# Side-chain swaps in a nanobody against the RQC P-site tRNA stabilizing factor

The target is the bacterial RQC P-site tRNA stabilizing factor: MRLDKFLKVSRLLKRRSIASEACSLDRIKVNGLISKAGKQLKPGDIITLRYGEKDMSFKVLIIPEKDVNKEESGNLYEFVDTQS

The starting binder is a nanobody, numbered sequentially along its chain: QVQLVESGGGLVQAGGSLRLSCAASERTFSKYNMGWFRQAPGKEREFVAAILSIGDITDYADSVKGRFTISRDNNKNTISLQMNSLKPEDTAVYYCAAADYVVPWFRVEDFDHWGQGTQVTVSS

Predicted starting complex, target first:
């Protein structure tokens, strides 16, 4: 699944176009590397979103075949504490 | 449906402080990313501050960094905006907003629920 689609399906971001814009502004990394909206994701990948002056990291748990409902979307990833 | 009610606005002299509060009408408060926007007369509504539902992650517009602090009160289901070192340029109607996405982008269209606003006026 494309990075931009996963961000929308997981409800990490509201719209796919926002995910594409964030990628063009270098605000999204996959496994520590700045990534394009078309990056293909797999389970175990770490997505890092720049939010303000902080990064938030999420581990991909499930790549869904179709859109999921709001209650299930939180099951697709796991928040990773990037500061110990 | 989430209902948001702002309070704490008023008139203050430049260099002064105000504390705004926003109460959520339901226990959905902890599920939502919350933020403050403001709109001066004749201008577009602009982002001021946000606090995310996950962790204590906050963000601020550059124009208010170091002066404004957003905080959450789980006992009252409210967020607050502590505004220090106020300037005449901070004069606006301040709106509370909520989004049910994990990382709202800092634009008006990314927030789903809005309060009615509270006026803040900073006199020179």
């Amino acid at each position: 699944m494309r990075l931009d689609k996963f961000l929308k399906v997981s409800r990490l971001l509201k719209r796919r176009s926002i995910a594409s814009e964030a990628c063009s502004l270098d605000r999204i990394k996959v496994n520590g590397l700045i990534s394009k909206a078309g990056k293909q994701l797999k389970p175990g990948d770490i997505i890092t979103l720049r939010y303000g002056e902080k990064d938030m990291s999420f581990k991909v748990l499930i790549i869904p075949e179709k859109d999921v409902n709001k209650e299930e979307s939180g099951n697709l990833y796991e928040f990773v504490d990037t500061q110990s | 449906q989430v209902q948001l009610v702002e309070s704490g606005g008023g008139l203050v002299q430049a260099g002064g402080s105000l504390r705004l509060s926003c109460a959520a009408s339901e226990r959905t408060f902890s599920k939502y990313n919350m933020g403050w926007f403001r709109q001066a007369p004749g201008k577009e509504r602009e982002f001021v501050a946000a606090i995310l539902s996950i962790g204590d992650i906050t963000d601020y517009a550059d124009s208010v960094k170091g002066r404004f602090t957003i905080s959450r009160d789980n006992n009252k289901n409210t967020i607050s905006l502590q505004m220090n070192s106020l300037k005449p340029e901070d004069t606006a109607v301040y709106y509370c907003a909520a989004a049910d996405y994990v990382v709202p982008w800092f634009r008006v269209e990314d927030f789903d629920h809005w309060g009615q606003g509270t006026q803040v006026t900073v006199s020179s």

All structures and outcomes here are computed predictions, not measurements.

## Asp56→Gly and Ile57→Pro

In terms of binding the target, Asp56→Gly with Ile57→Pro is predicted to leave the binder on par with the starting design. These CDR2 swaps put a flexible residue beside a rigid one, but neither sequence can be placed reliably on the target, so there are no contacts to compare. The starting design remains the running best.

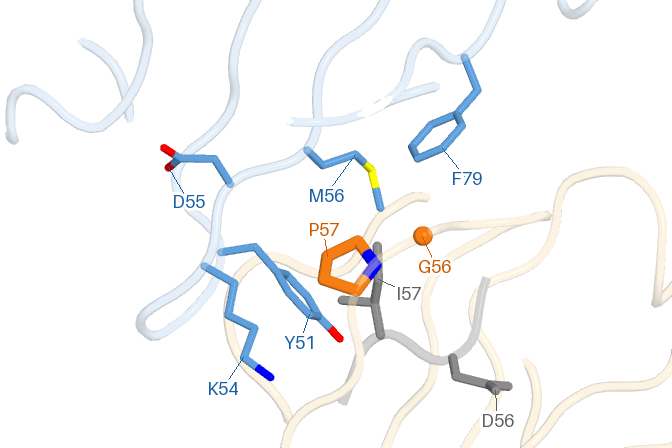
Asp56→Gly and Ile57→Pro, with old side chains in gray, new ones in orange, and target Tyr51, Lys54 and Met56 in blue. The close-ups each come from a single predicted structure, whose polar contacts are dashed; some don't hold up in repeat predictions, and the text doesn't count them.

## Val102→Phe

Should the binder carry Val102→Phe, its predicted affinity holds about steady. An aromatic ring offers more hydrophobic surface at this CDR3 position, yet the binding arrangement stays uncertain and the swap is not kept.

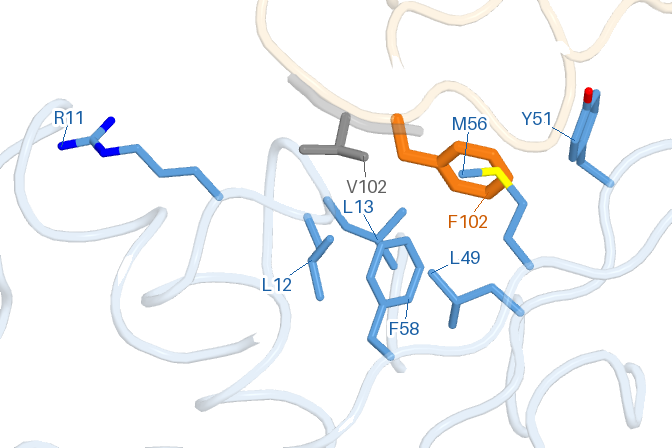
Val102→Phe with target Leu12, Leu13, Tyr51 and Met56.

## Pro104→Leu

The modelled grip of the Pro104→Leu mutant on the target tightens, and the binder now settles into a defined position. Leu104, in CDR3, rests against target Leu13, Leu49 and Tyr51, while its backbone hydrogen-bonds to target Arg27. Leucine reaches farther than proline and constrains the backbone less, which probably helps it fit this hydrophobic patch. The mutant becomes the running best.

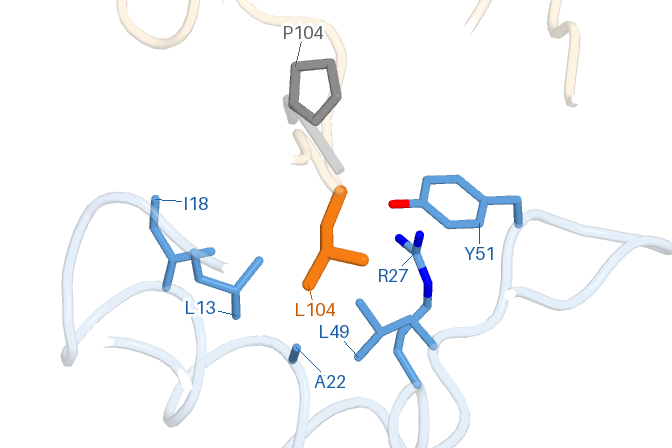
Pro104→Leu, with the old binder laid onto the new pose, beside target Leu13, Arg27, Leu49 and Tyr51.

## Val102→Met

The Val102→Met mutant is expected to bind about as well as the running best. Val102 lies against target Leu12 and Met56 and shares a main-chain hydrogen bond with that leucine. Methionine preserves all of this and also reaches target Tyr51, without evident benefit. Valine stays.

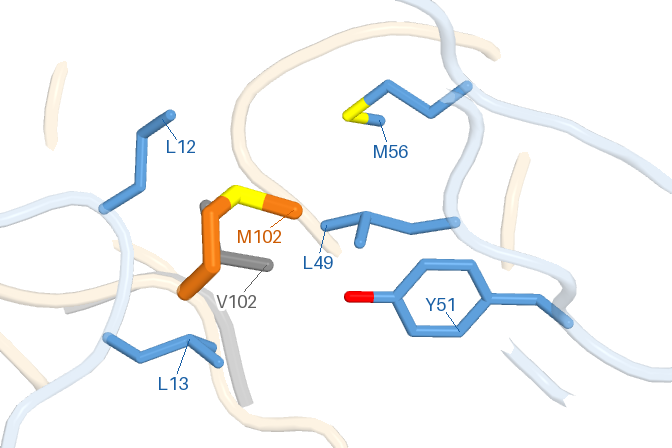
Val102→Met with target Leu12, Tyr51 and Met56.

## Tyr101→Asp and Val103→Tyr

In predicted binding, Tyr101→Asp with Val103→Tyr makes the binder inferior to the running best. Before these CDR3 swaps, Tyr101 leans on target Arg11, Leu13 and Lys14, and the Val103 backbone hydrogen-bonds to target Tyr51. Afterward, the binder has no dependable placement. Aspartate might complement the basic residues, but it lacks the ring's broad surface. Either that loss or the bulk at 103 could be responsible.

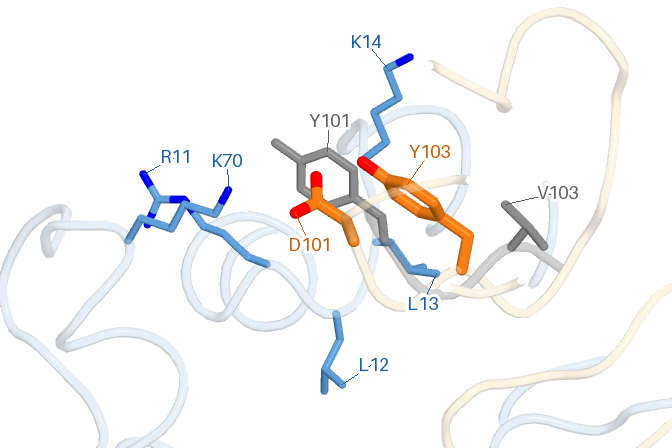
Tyr101→Asp and Val103→Tyr, with the mutant laid onto the earlier pose, beside target Arg11, Leu13 and Lys14.

## Val102→Phe and Val103→Phe

Should the binder carry both Val102→Phe and Val103→Phe, its computed affinity falls. The valines hold CDR3 to target Leu12 and Tyr51 through backbone hydrogen bonds, whereas the mutant cannot be positioned with confidence. Adjacent rings may crowd this stretch. Val102→Phe was tried alone only in a binder that already lacked a defined position, so neither swap can be singled out.

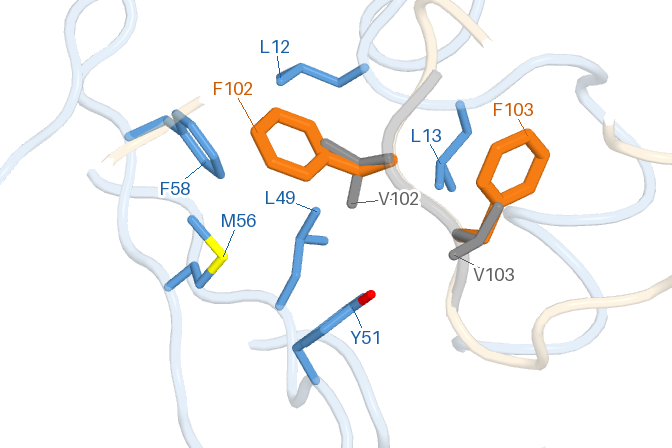
Val102→Phe and Val103→Phe with target Leu12, Tyr51 and Met56.

## Gly55→Phe and Trp105→Ile

With Gly55→Phe and Trp105→Ile, the binder's predicted grip loosens. Gly55 in CDR2 only grazes target Phe79, while Trp105 in CDR3 covers a helical patch formed by target Ile18, Glu21, Ala22 and Leu25. The mutant's placement is uncertain. Replacing glycine could strain CDR2, or branched isoleucine could cover the helix less well than a flat ring.

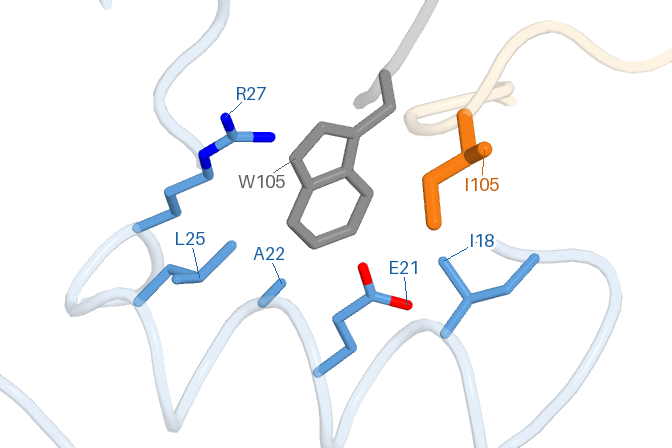
Trp105→Ile with target Ile18, Glu21, Ala22 and Leu25.

## Trp105→Phe

The Trp105→Phe mutant is expected to bind far more tightly than the running best. Phenylalanine meets the same target residues as tryptophan: Ile18, Glu21, Ala22 and Leu25. Elsewhere, binder Glu109 gains a backbone hydrogen bond to target Lys14. The smaller ring plausibly keeps a flat face on the helix while letting the loop seat better. This swap joins Leu104 in the running best.

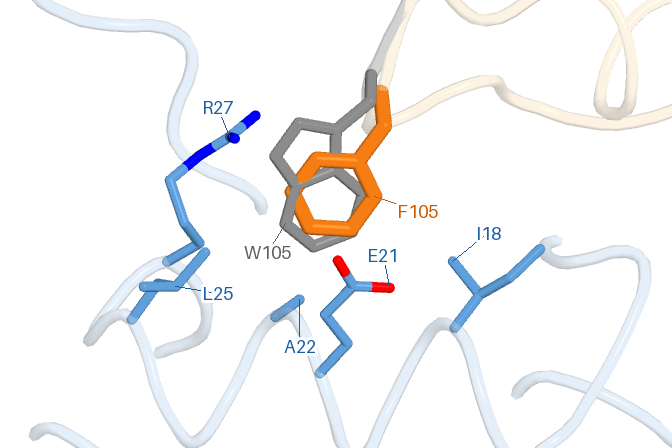
Trp105→Phe with target Ile18, Glu21, Ala22 and Leu25.

## Arg27→Lys

For binding the target, Arg27→Lys in the binder's CDR1 is predicted to be on par with the running best. The swap conserves positive charge, and neither side chain makes lasting contact with the target. Arginine stays.

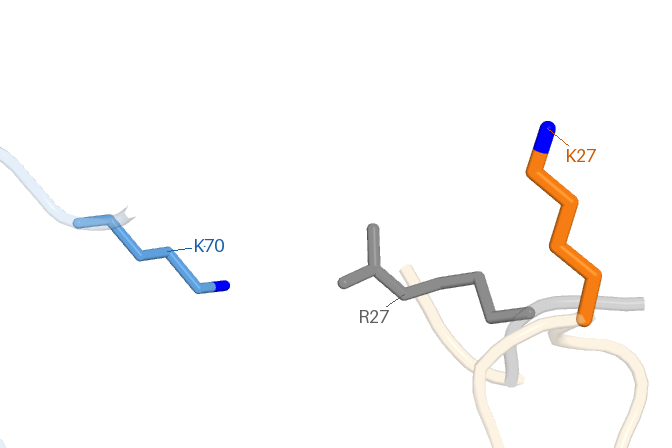
Binder Arg27→Lys with target Lys70.

## Asp112→Phe

Should the binder carry Asp112→Phe, its predicted affinity falls sharply. Asp112 in CDR3 forms a salt bridge with target Lys14. Phenylalanine cannot pair with that charge and finds no stable contact in exchange, which suggests that the bridge is an important anchor.

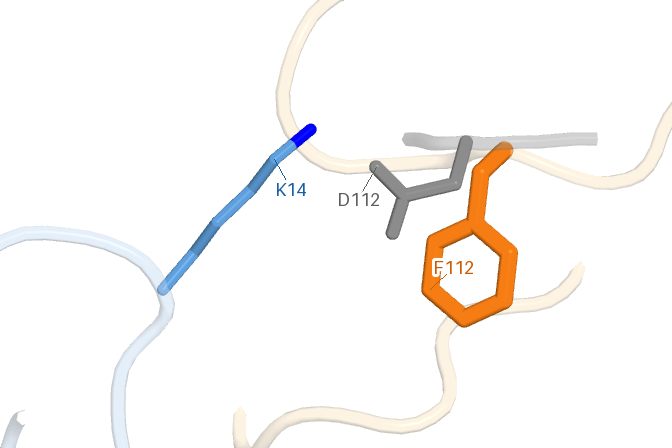
Asp112→Phe with target Lys14.

## Ile57→Leu

The modelled grip of the Ile57→Leu mutant loosens greatly. Ile57 in CDR2 nestles against target Tyr51, Lys54 and Met56, on the target's strands, but leucine retains only Tyr51. The side chains are isomers that branch at different carbons, so shape appears to matter here beyond hydrophobicity alone.

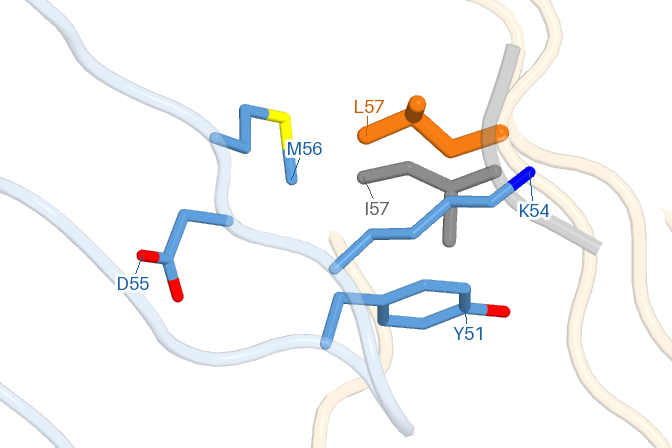
Ile57→Leu with target Tyr51, Lys54 and Met56.

## Val102→Asn and Val103→Lys

The mutant with Val102→Asn and Val103→Lys is expected to bind far less tightly than the running best. The valines' contacts with target Leu12, Tyr51 and Met56 give way to an ill-defined complex. Polar and charged groups are costly to remove from water, and this largely hydrophobic surface probably offers little compensation. Each swap's share is unknown.

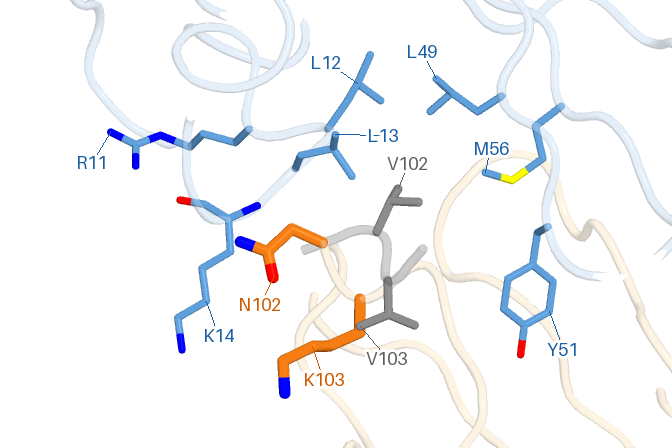
Val102→Asn and Val103→Lys with target Leu12, Tyr51 and Met56.

## Ile57→Tyr

In computed binding, Ile57→Tyr makes the binder far inferior to the running best. Tyrosine still touches target Tyr51 and Lys54 and adds a hydrogen bond to the Tyr51 backbone. However, binder positions 57 and 102 both lose contact with target Met56. Leucine at 57 also loses Met56, so packing on this methionine may be worth more than the new bond.

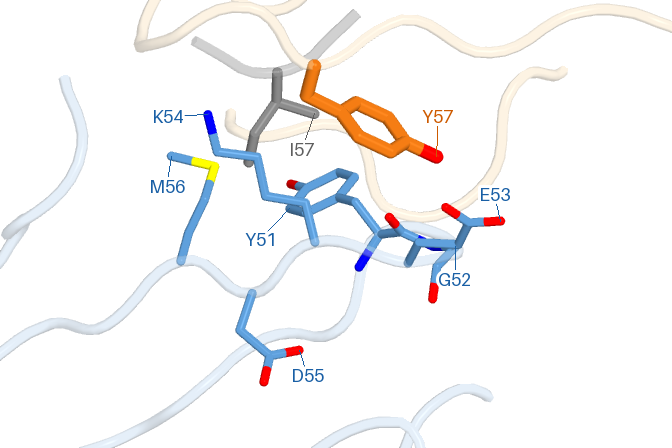
Ile57→Tyr with target Tyr51, Lys54 and Met56.

## Leu104→Thr

Should the binder carry Leu104→Thr, its modelled affinity drops steeply. In the running best, Leu104 contacts target Leu13, Ile18, Leu49 and Tyr51, with a backbone hydrogen bond to target Arg27. Threonine merely brushes Tyr51, and binder Val102 loses target Met56. The new side chain is probably too short and polar for this patch.

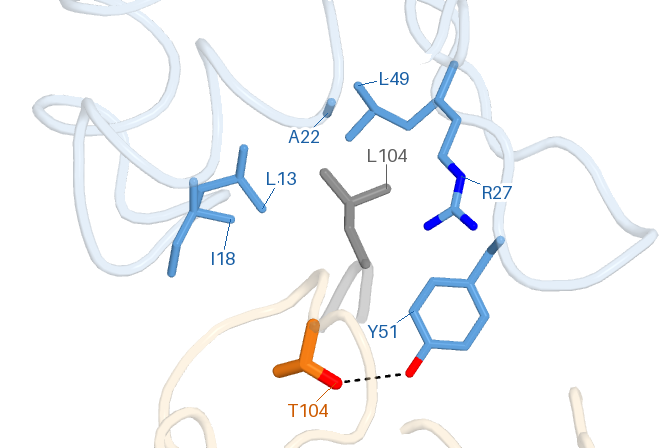
Leu104→Thr with target Leu13, Ile18, Leu49 and Tyr51.

## Leu104→Pro

The predicted grip of the Leu104→Pro mutant loosens. The restored proline keeps target Leu13 and Ile18 and the backbone bond to target Arg27, but misses Leu49 and Tyr51. It fares less badly than threonine, consistent with a site that prefers nonpolar side chains and rewards leucine's reach.

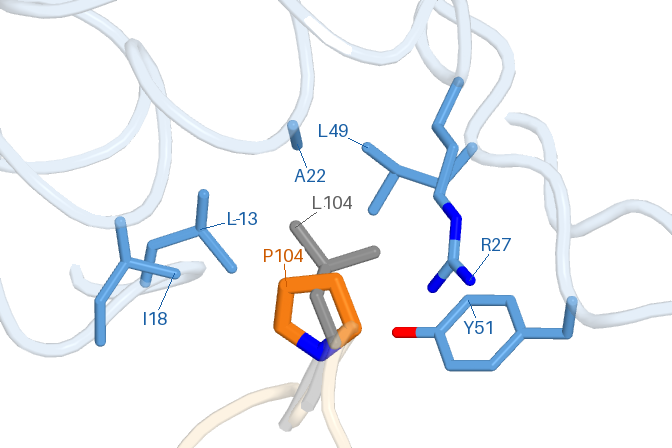
Leu104→Pro with target Leu13, Ile18, Arg27, Leu49 and Tyr51.

## Lys31→Asp and Val108→Pro

The mutant with Lys31→Asp in CDR1 and Val108→Pro in CDR3 is expected to bind less tightly than the running best. Neither position engages the target consistently, before or after, and binder Val102 even gains contact with target Leu13. The contacts do not explain this result.

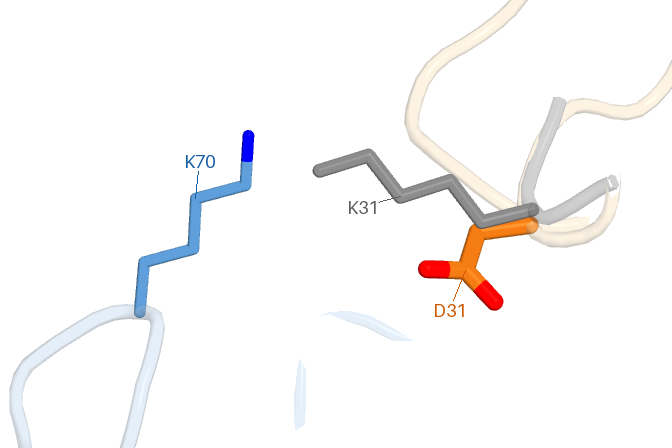
Lys31→Asp with target Lys70.

## Leu52→Phe

In terms of binding, Leu52→Phe is predicted to make the binder inferior to the running best. Either side chain at this CDR2 position sits against target Tyr51 and Met56, but CDR3 changes. Binder Val103 loses its backbone bond to target Tyr51, and Leu104 loses target Ile18 and Tyr51, although Val102 gains target Leu13. The larger ring may disturb how the loops share Tyr51.

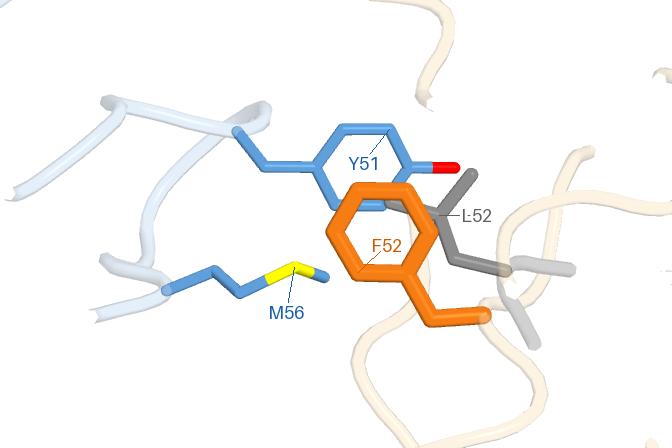
Leu52→Phe with target Tyr51 and Met56.

## Leu52→Ser and Leu104→Pro

Should the binder carry Leu52→Ser and Leu104→Pro, its computed affinity falls. Ser52 keeps target Tyr51 and Met56 and adds a backbone hydrogen bond to Tyr51. Binder Ile54 and Ile57 gain target Tyr77 and Phe79, respectively, and Thr58 gains a backbone bond to target Lys54.

In CDR3, however, Pro104 again misses target Leu49 and Tyr51, while Val103 and Glu109 lose their backbone bonds to the target. Proline alone is already unfavorable, and adding serine does not rescue it.

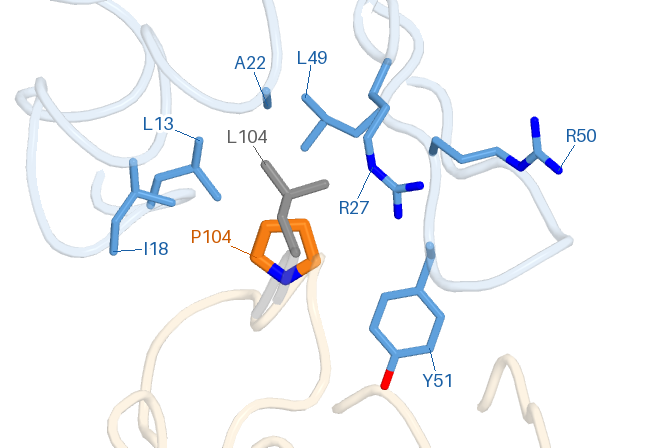
Leu104→Pro with target Leu13, Ile18, Leu49 and Tyr51.

## Asp59→Gly and Phe106→Asp

With Asp59→Gly and Phe106→Asp, the binder's modelled grip tightens. In CDR2, Asp59 has no persistent contact, whereas glycine lightly touches target Tyr51. In CDR3, Asp106 lies against that tyrosine as phenylalanine did and adds a hydrogen bond to it. Binder Val102 gains target Leu13, but Val103 loses its backbone bond to target Tyr51, and Leu104 loses target Ile18 and Leu49.

The new bond, the room left by glycine, or both may outweigh those losses. Both swaps are carried forward.

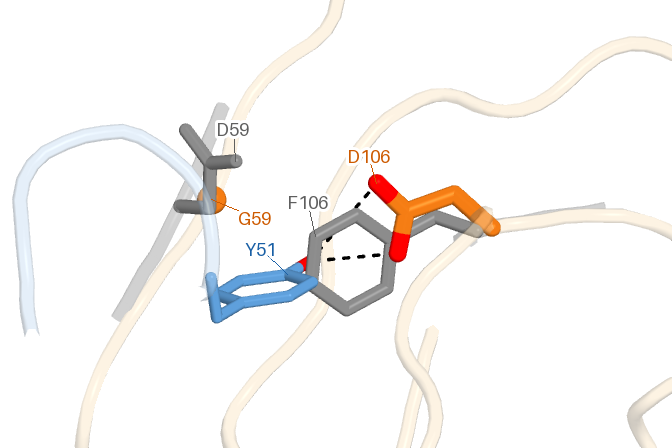
Asp59→Gly and Phe106→Asp with target Tyr51.

## What this target wants from a binder

The best design overall combines Asp59→Gly, Pro104→Leu, Trp105→Phe and Phe106→Asp: QVQLVESGGGLVQAGGSLRLSCAASERTFSKYNMGWFRQAPGKEREFVAAILSIGDITGYADSVKGRFTISRDNNKNTISLQMNSLKPEDTAVYYCAAADYVVLFDRVEDFDHWGQGTQVTVSS

It is predicted to bind far better than the starting design, with moderate confidence in the modelled interface.

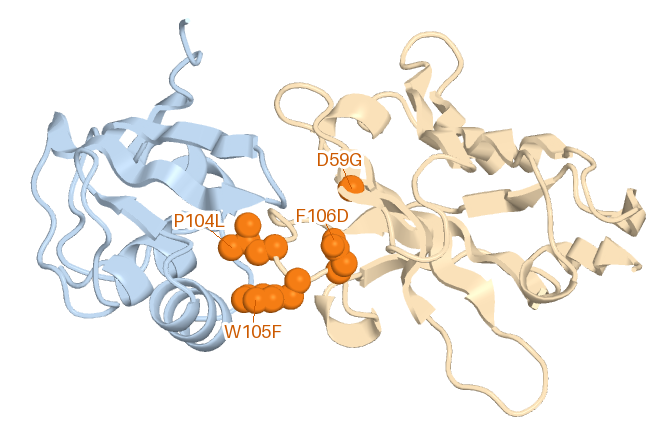
The whole final complex, with the target in pale blue, the binder in pale orange, and side chains that differ from the start as orange spheres.

The predictions favor a closely fitted hydrophobic core in CDR3: a compact aromatic ring at 105 against the target helix, leucine at 104 against target Leu13, and valine or methionine at 102, with its backbone bonded to target Leu12. Binder Tyr101 covers the target loop from Arg11 to Lys14, though it was never changed alone. In CDR2, they favor Leu52 and especially Ile57 against target Tyr51 and Met56, while the untested Ile54 meets target Phe58 and Phe79.

Around that core, they favor an acid at 112 opposite target Lys14, and Gly59 together with Asp106 beside target Tyr51. Binder Asp110 forms a salt bridge with target Arg15, and binder Arg107 pairs with target Glu21 while lying near the like-charged Arg15, but neither position was varied.

The predictions argue against threonine or proline at 104, leucine or tyrosine at 57, phenylalanine at 52 or 112, and paired aromatic or polar swaps at 102 and 103. On this target, they reward a side chain's fit more than its bulk.